The target is a thioesterase from Bacteroidota, possibly a single domain of it: MKNAFRHDIRVRYEETDAMGMVYYGNYARYLEVVRAEMIRAEGLSYVLMEEQGVLMPVLRMNVTYRGIAVYDDLIQAKSVVLGGIGKTITYKTELFVKDRLINESEVELIFLDRARRRPVACPAVFVTALEKFCVF

The starting design is an antibody Fv: VH: EVQLVESGGGLVQPGGSLRLSCAASGYIADDDTIHWVRQAPGKGLEWVGMIEMAFDYTRFNPNFKDRFTISADTSKNTAYLQMNSLRAEDTAVYYCATMEYDRMSYDYWGQGTLVTVSS VL: DIQMTQSPSSLSASVGDRVTITCKSSQSLYDSNRGKEQLAWYQQKPGKAPKLLIYWASTLQSGVPSRFSGSGSGTDFTLTISSLQPEDFATYYCQQSAHHLLTFGQGTKVEIK

The site centers on a target loop containing D17, A18, M19 and M21, together with Y23, Y24 and a second stretch from Y65 to V70. Antibody residues carry a VH or VL prefix, unprefixed residues belong to the target, and numbering is sequential along each chain.

At the start, VH T33, VH H35, VH M50 and VH M104 surround M19, while VH F55 and VH Y57 cover the surface around I68. VH Y101 lies against Y23 and Y24, and VL R34 forms a salt bridge with D17. All structures and effects on binding here are computed, so they are plausible estimates and not measurements.

The first mutant is VL R34P+S97N, and predicted affinity decreases sharply. No reliable pose emerges, so only the old contacts can guide us. VL R34 in CDR-L1 pairs with D17 and leans on Y23, whereas VL S97 in CDR-L3 only grazes A18. Proline has no charge and restricts the backbone, making it the likelier cause, although the substitutions are not tested apart.

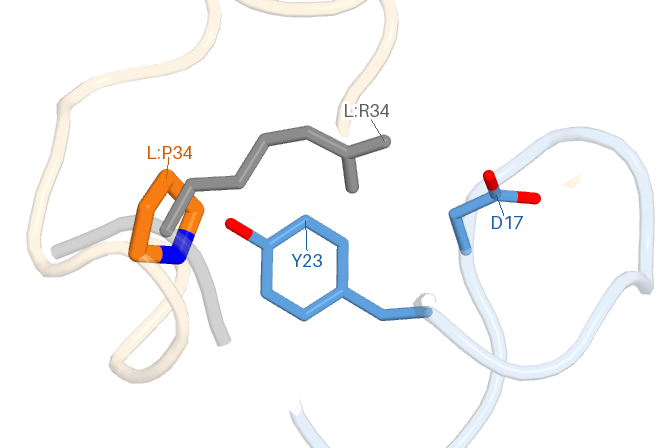
VL R34P is overlaid on the earlier design's pose near D17 and Y23, with the old side chain gray, the new one orange and target residues blue. Dashes in these pictures mark polar contacts in a single prediction; a bond that most other predictions lack is treated as absent in the text.

VH Y57W+Y101L, also made from the start, gives a large predicted loss and again cannot be placed with confidence. VH Y57 in CDR-H2 originally hydrogen-bonds to the M19 backbone and touches M21, I68 and V70. VH Y101 in CDR-H3 meets Y23 and Y24 and bonds to the Y24 backbone. Tryptophan may crowd the first position, or leucine may be a poor replacement for the ring at the second.

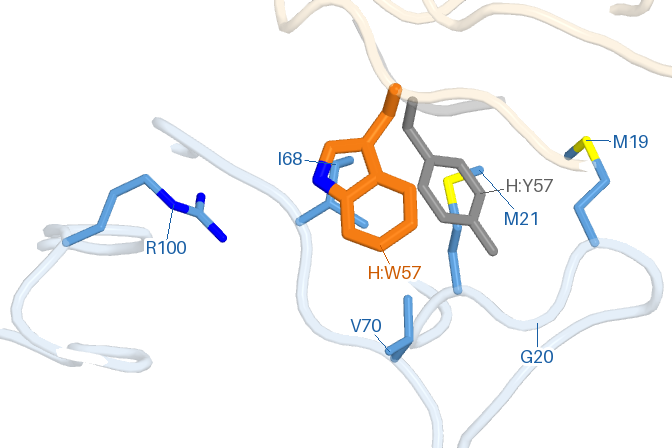
VH Y57W is shown with target M19, M21, I68 and V70.

With VH Y57F + VL H100R, predicted affinity increases. VH F57 gives up the hydrogen bond to M19 but stays against M21, I68 and V70, suggesting that this nonpolar patch needs the ring more than the hydroxyl. In CDR-L3, VL R100 loses the histidine's bond to the A18 backbone, still touches A18, and reaches further to contact Y13 and hydrogen-bond to T16. Either substitution could account for the gain, and both go forward in the best design so far.

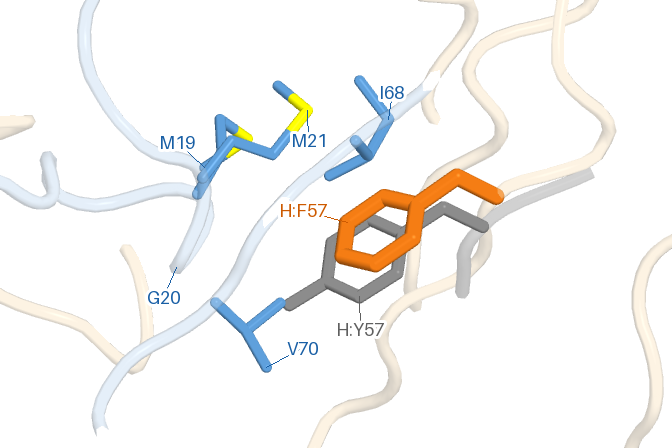
VH Y57F appears beside target M19, M21, I68 and V70.

Adding VH D31F has a positive predicted effect. The aspartate in CDR-H1 makes no lasting contact, whereas phenylalanine reaches Y24, Y65 and I68. Covering these aromatic and aliphatic side chains with a nonpolar ring probably explains the gain. CDR-H3 adjusts as well: VH Y101 trades its bond to the Y24 backbone for one to D17 and touches M21, and VH D102 gains a bond to Y23. This mutant becomes the best design so far.

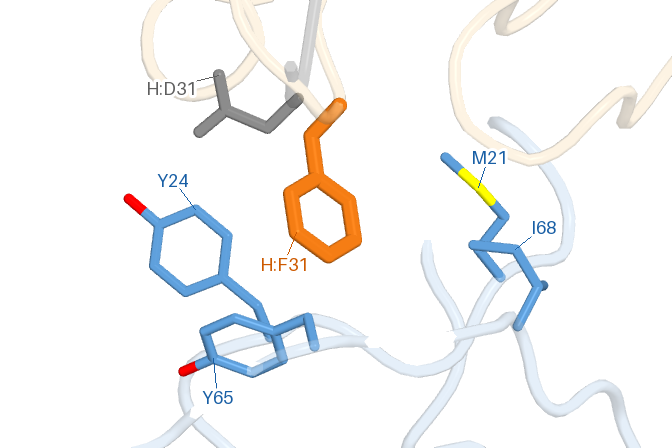
VH D31F is drawn with target M21, Y24, Y65 and I68.

VH D102E leaves predicted affinity about the same. Both acids hydrogen-bond to Y23 and Y24 from CDR-H3, and the longer glutamate also rests against Y23. That extra contact apparently adds little, and aspartate stays.

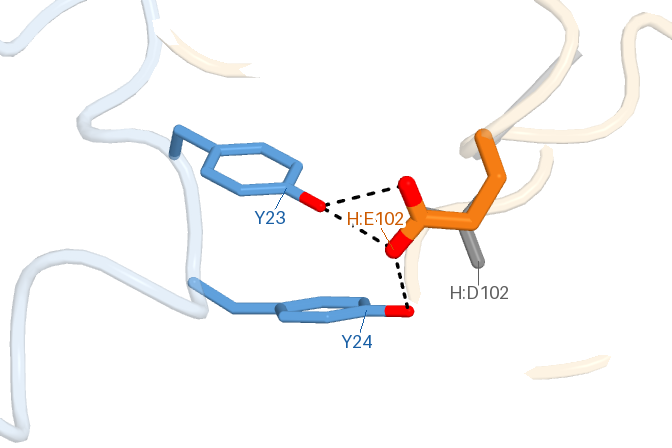
VH D102E is shown beside target Y23 and Y24.

For VH R59P, the predicted effect is negative. This CDR-H2 arginine only brushes M19, G20 and V70, and proline keeps a faint contact with M19, so direct contacts explain little. Proline may disturb the local backbone, and other contacts do shift, with VH Y101 leaving M21 and VH E52 meeting it. The arginine is retained.

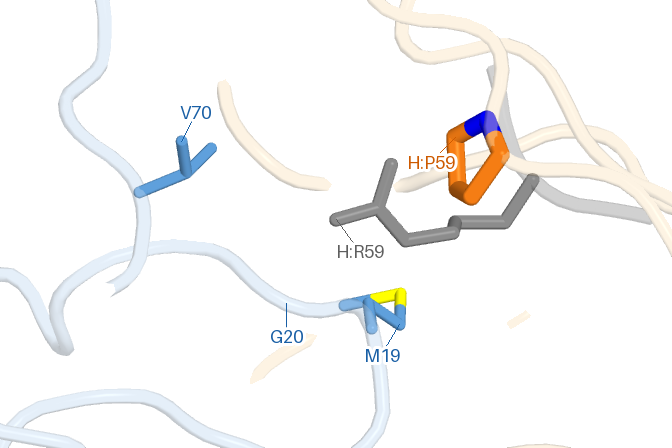
VH R59P appears with target M19, G20 and V70.

Predicted affinity decreases steeply with VH R59I+M104W. VH I59 settles against M19, and VH W104 in CDR-H3 touches D17 as well as the methionine's partner, M19. However, VH Y101 loses its bond to D17 and its contact with M21, returning to the Y24 backbone, and VH D102 loses its bond to Y23. The bulky tryptophan may displace its neighbors, though removing the arginine could also contribute. New contacts at the substituted positions do not guarantee a better interface.

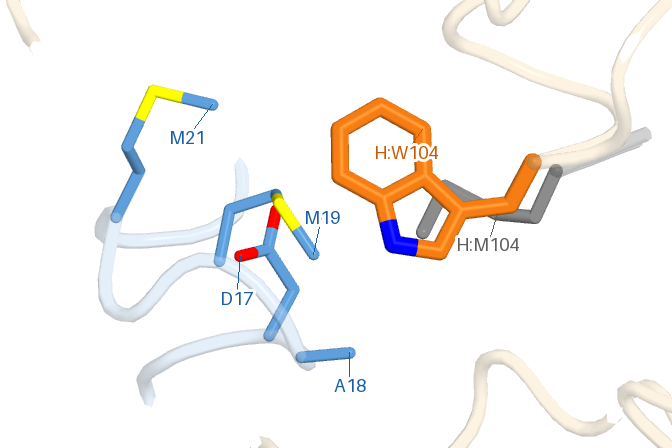
VH M104W is drawn among target D17, A18, M19 and M21.

VH H35L + VL N33E brings a large predicted loss. VH H35 in CDR-H1 sits against M19, and leucine fails to hold that contact. In CDR-L1, VL E33 preserves the asparagine's contacts with Y23 and N26 but loses its bonds to the backbone of E14 and T16. Glutamate cannot donate hydrogen bonds as an amide does, and it brings negative charge toward an acidic stretch. Either change could be costly, and neither is kept.

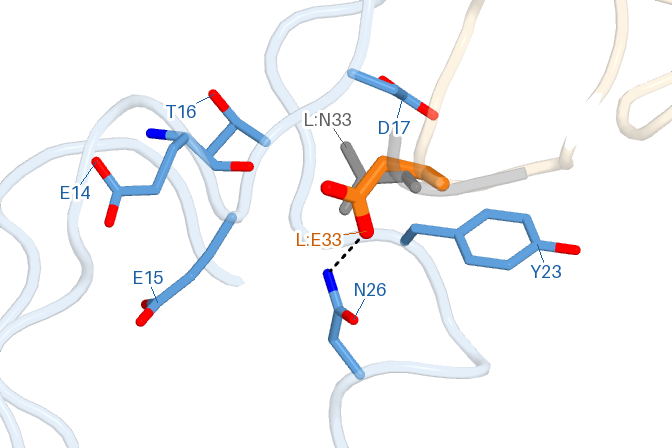
VL N33E is shown with target E14, E15, T16, D17, Y23 and N26.

The predicted effect of VL H99Y is neutral. Histidine and tyrosine alike only skim A18 from CDR-L3, so this position seems peripheral. VH F57 picks up a contact with G20, but the best design so far remains unchanged.

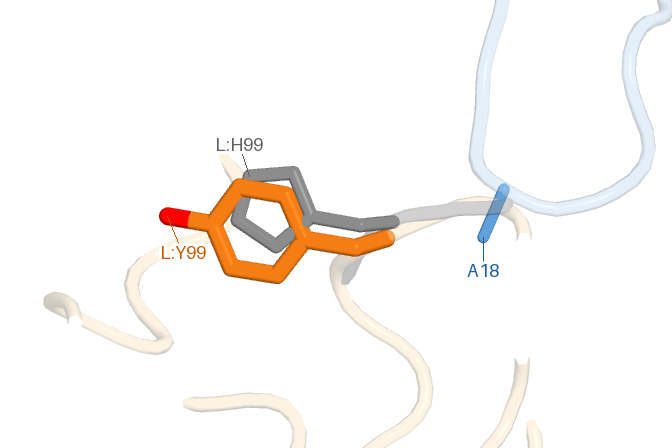
VL H99Y appears next to target A18.

VL R100T also makes little difference to predicted affinity. In the best design so far, the arginine's only steady contact is with A18, and threonine instead hydrogen-bonds to that residue's backbone. A long, positive side chain therefore seems dispensable here. This hints that VH Y57F mattered in the earlier pair, without proving it. VL R100 stays.

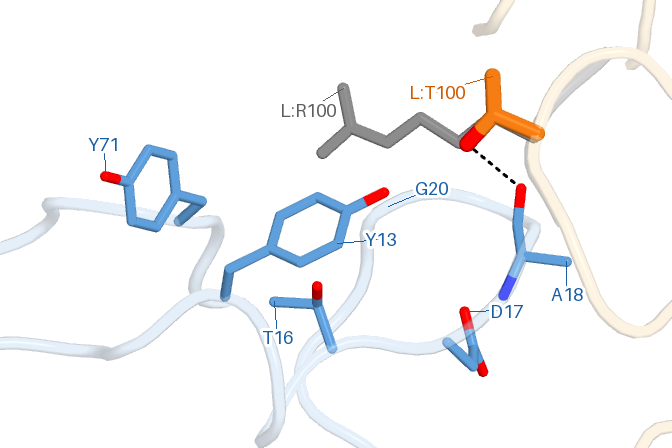
VL R100T is drawn with target Y13, T16, A18 and G20.

VH E52L+F55W produces a predicted gain. VH E52 has no stable contact at this stage, while leucine lies against M21, a suitable partner for a nonpolar side chain. VH W55 covers Y65 through I68 as phenylalanine does and adds a hydrogen bond to the R66 backbone, which its ring NH makes possible.

Elsewhere, VH F31 gains contact with M21 and VL R100 with G20, while the bonds from VH D102 to Y23 and from VL N33 to E14 disappear. The contributions of the two CDR-H2 substitutions cannot be separated, and both enter the best design so far.

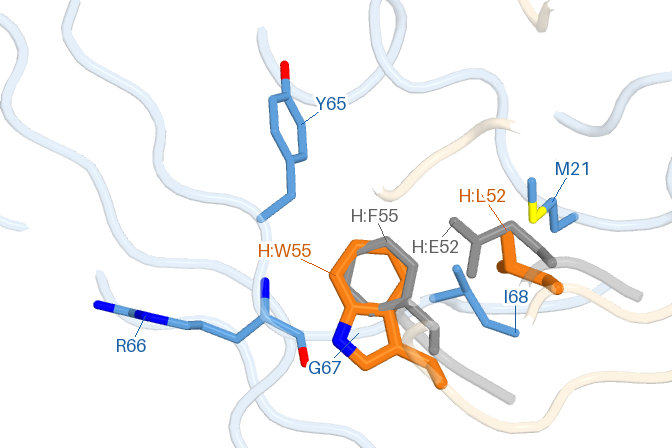
VH E52L+F55W is shown with target M21, Y65, R66, G67 and I68.

On this background, VH T33N + VL R34K has a strongly negative predicted effect. VH T33 in CDR-H1 has only a marginal contact with M19, which asparagine loses. VL K34 still touches Y23 but no longer pairs with D17, suggesting that positive charge cannot stand in for arginine's reach and hydrogen-bonding geometry. Despite some new contacts with M19 and E14, VH F31 leaves M21 and Y24, and VH W55 loses its bond to R66. The missing salt bridge is a plausible cause, but the VH substitution may share responsibility.

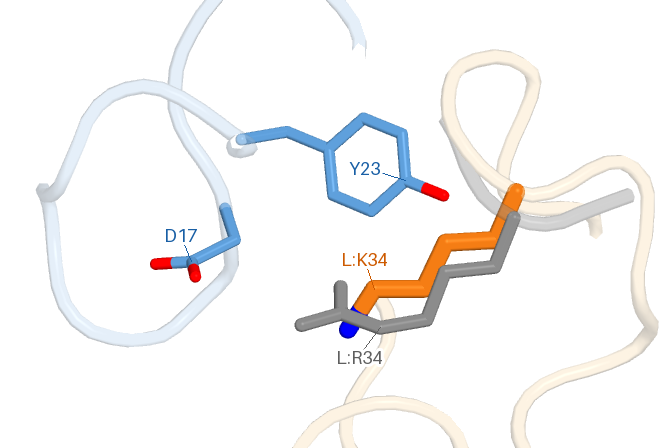
VL R34K appears beside target D17 and Y23.

Combining VH D102E + VL H99Y leaves predicted affinity essentially level. VH D102 now bonds only to Y24, while glutamate bonds to and lies against both Y23 and Y24. VL Y99, like the histidine, hardly reaches A18. Two substitutions that were neutral separately remain so together, and neither is adopted.

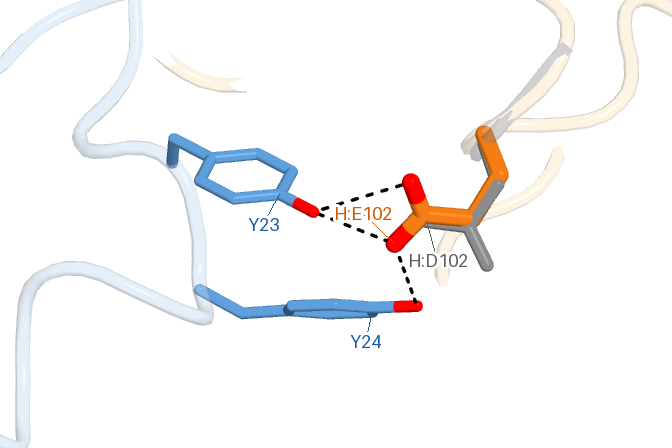
VH D102E is drawn with target Y23 and Y24.

VH D102E alone, on the same background, again has a neutral predicted effect. Glutamate engages both tyrosines, but VH Y101 lets go of D17 and bonds to the Y24 backbone instead. These changes may offset each other, or the added contacts may simply be worth little. Aspartate is kept.

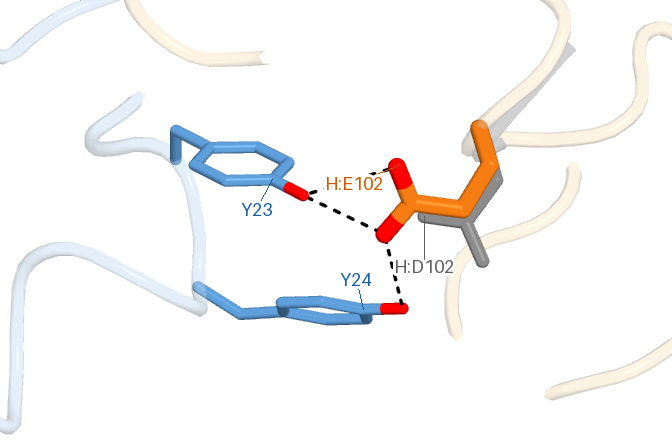
Target Y23 and Y24 are shown with VH D102E.

With VH F31I+D102Q, predicted affinity decreases. Isoleucine holds none of the phenylalanine's contacts with M21, Y24 and Y65, while VH W55 loses Y65 and VH Y101 loses D17. VH Q102 bonds to both Y23 and Y24, much as glutamate does. Given the earlier gain from VH D31F, the missing ring is the likelier explanation, although removing the charge at VH 102 is never tested alone.

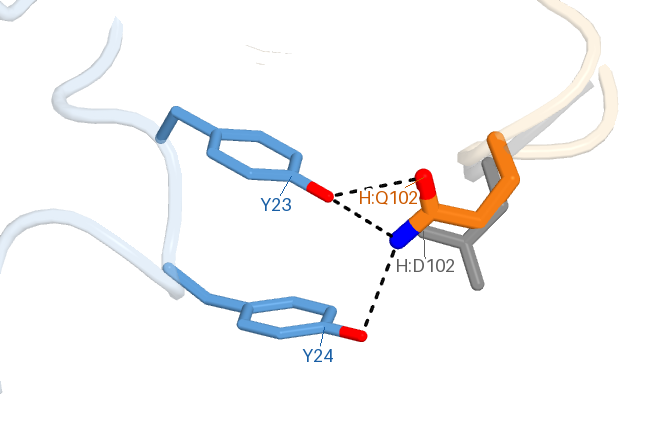
VH D102Q appears with target Y23 and Y24.

The best design overall carries VH D31F+E52L+F55W+Y57F + VL H100R. It has a confidently modelled interface and a large predicted gain over the start: VH: EVQLVESGGGLVQPGGSLRLSCAASGYIADFDTIHWVRQAPGKGLEWVGMILMAWDFTRFNPNFKDRFTISADTSKNTAYLQMNSLRAEDTAVYYCATMEYDRMSYDYWGQGTLVTVSS VL: DIQMTQSPSSLSASVGDRVTITCKSSQSLYDSNRGKEQLAWYQQKPGKAPKLLIYWASTLQSGVPSRFSGSGSGTDFTLTISSLQPEDFATYYCQQSAHRLLTFGQGTKVEIK

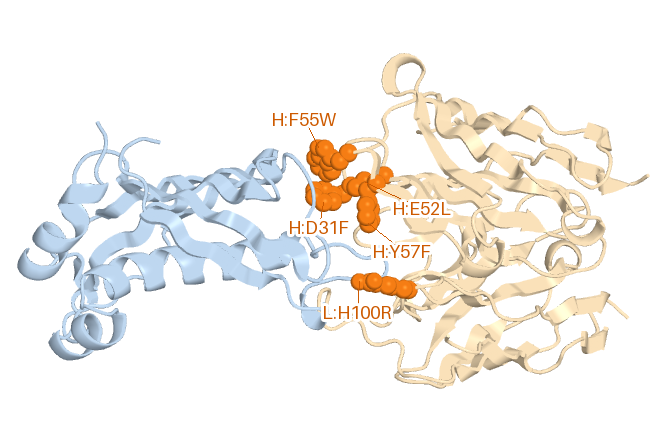
The final complex shows the target in pale blue and the antibody in pale orange, with side chains that differ from the start as orange spheres.

For this target, the predictions favor nonpolar and aromatic coverage of M21, Y24 and the stretch from Y65 to V70. Phenylalanine at VH 31 has the clearest support. Leucine at VH 52, tryptophan at VH 55 and phenylalanine at VH 57 fit the same pattern, though each arrives as part of a pair. Nearby, M19 stays enclosed by VH H35, VH M50, VH M99, VH M104 and VL L102.

On the polar side, the predictions favor keeping arginine at VL 34 for D17, asparagine at VL 33 for the T16 backbone and N26, and tyrosine at VH 101 among D17, Y23 and Y24. Every mutant that alters one of these shows a large predicted loss, always alongside a second substitution. There is more freedom at VL 99 and VL 100, and either acid serves at VH 102. The predictions argue against proline at VH 59 and, less directly, against extra bulk at VH 104, negative charge at VL 33 and loss of the ring at VH 31.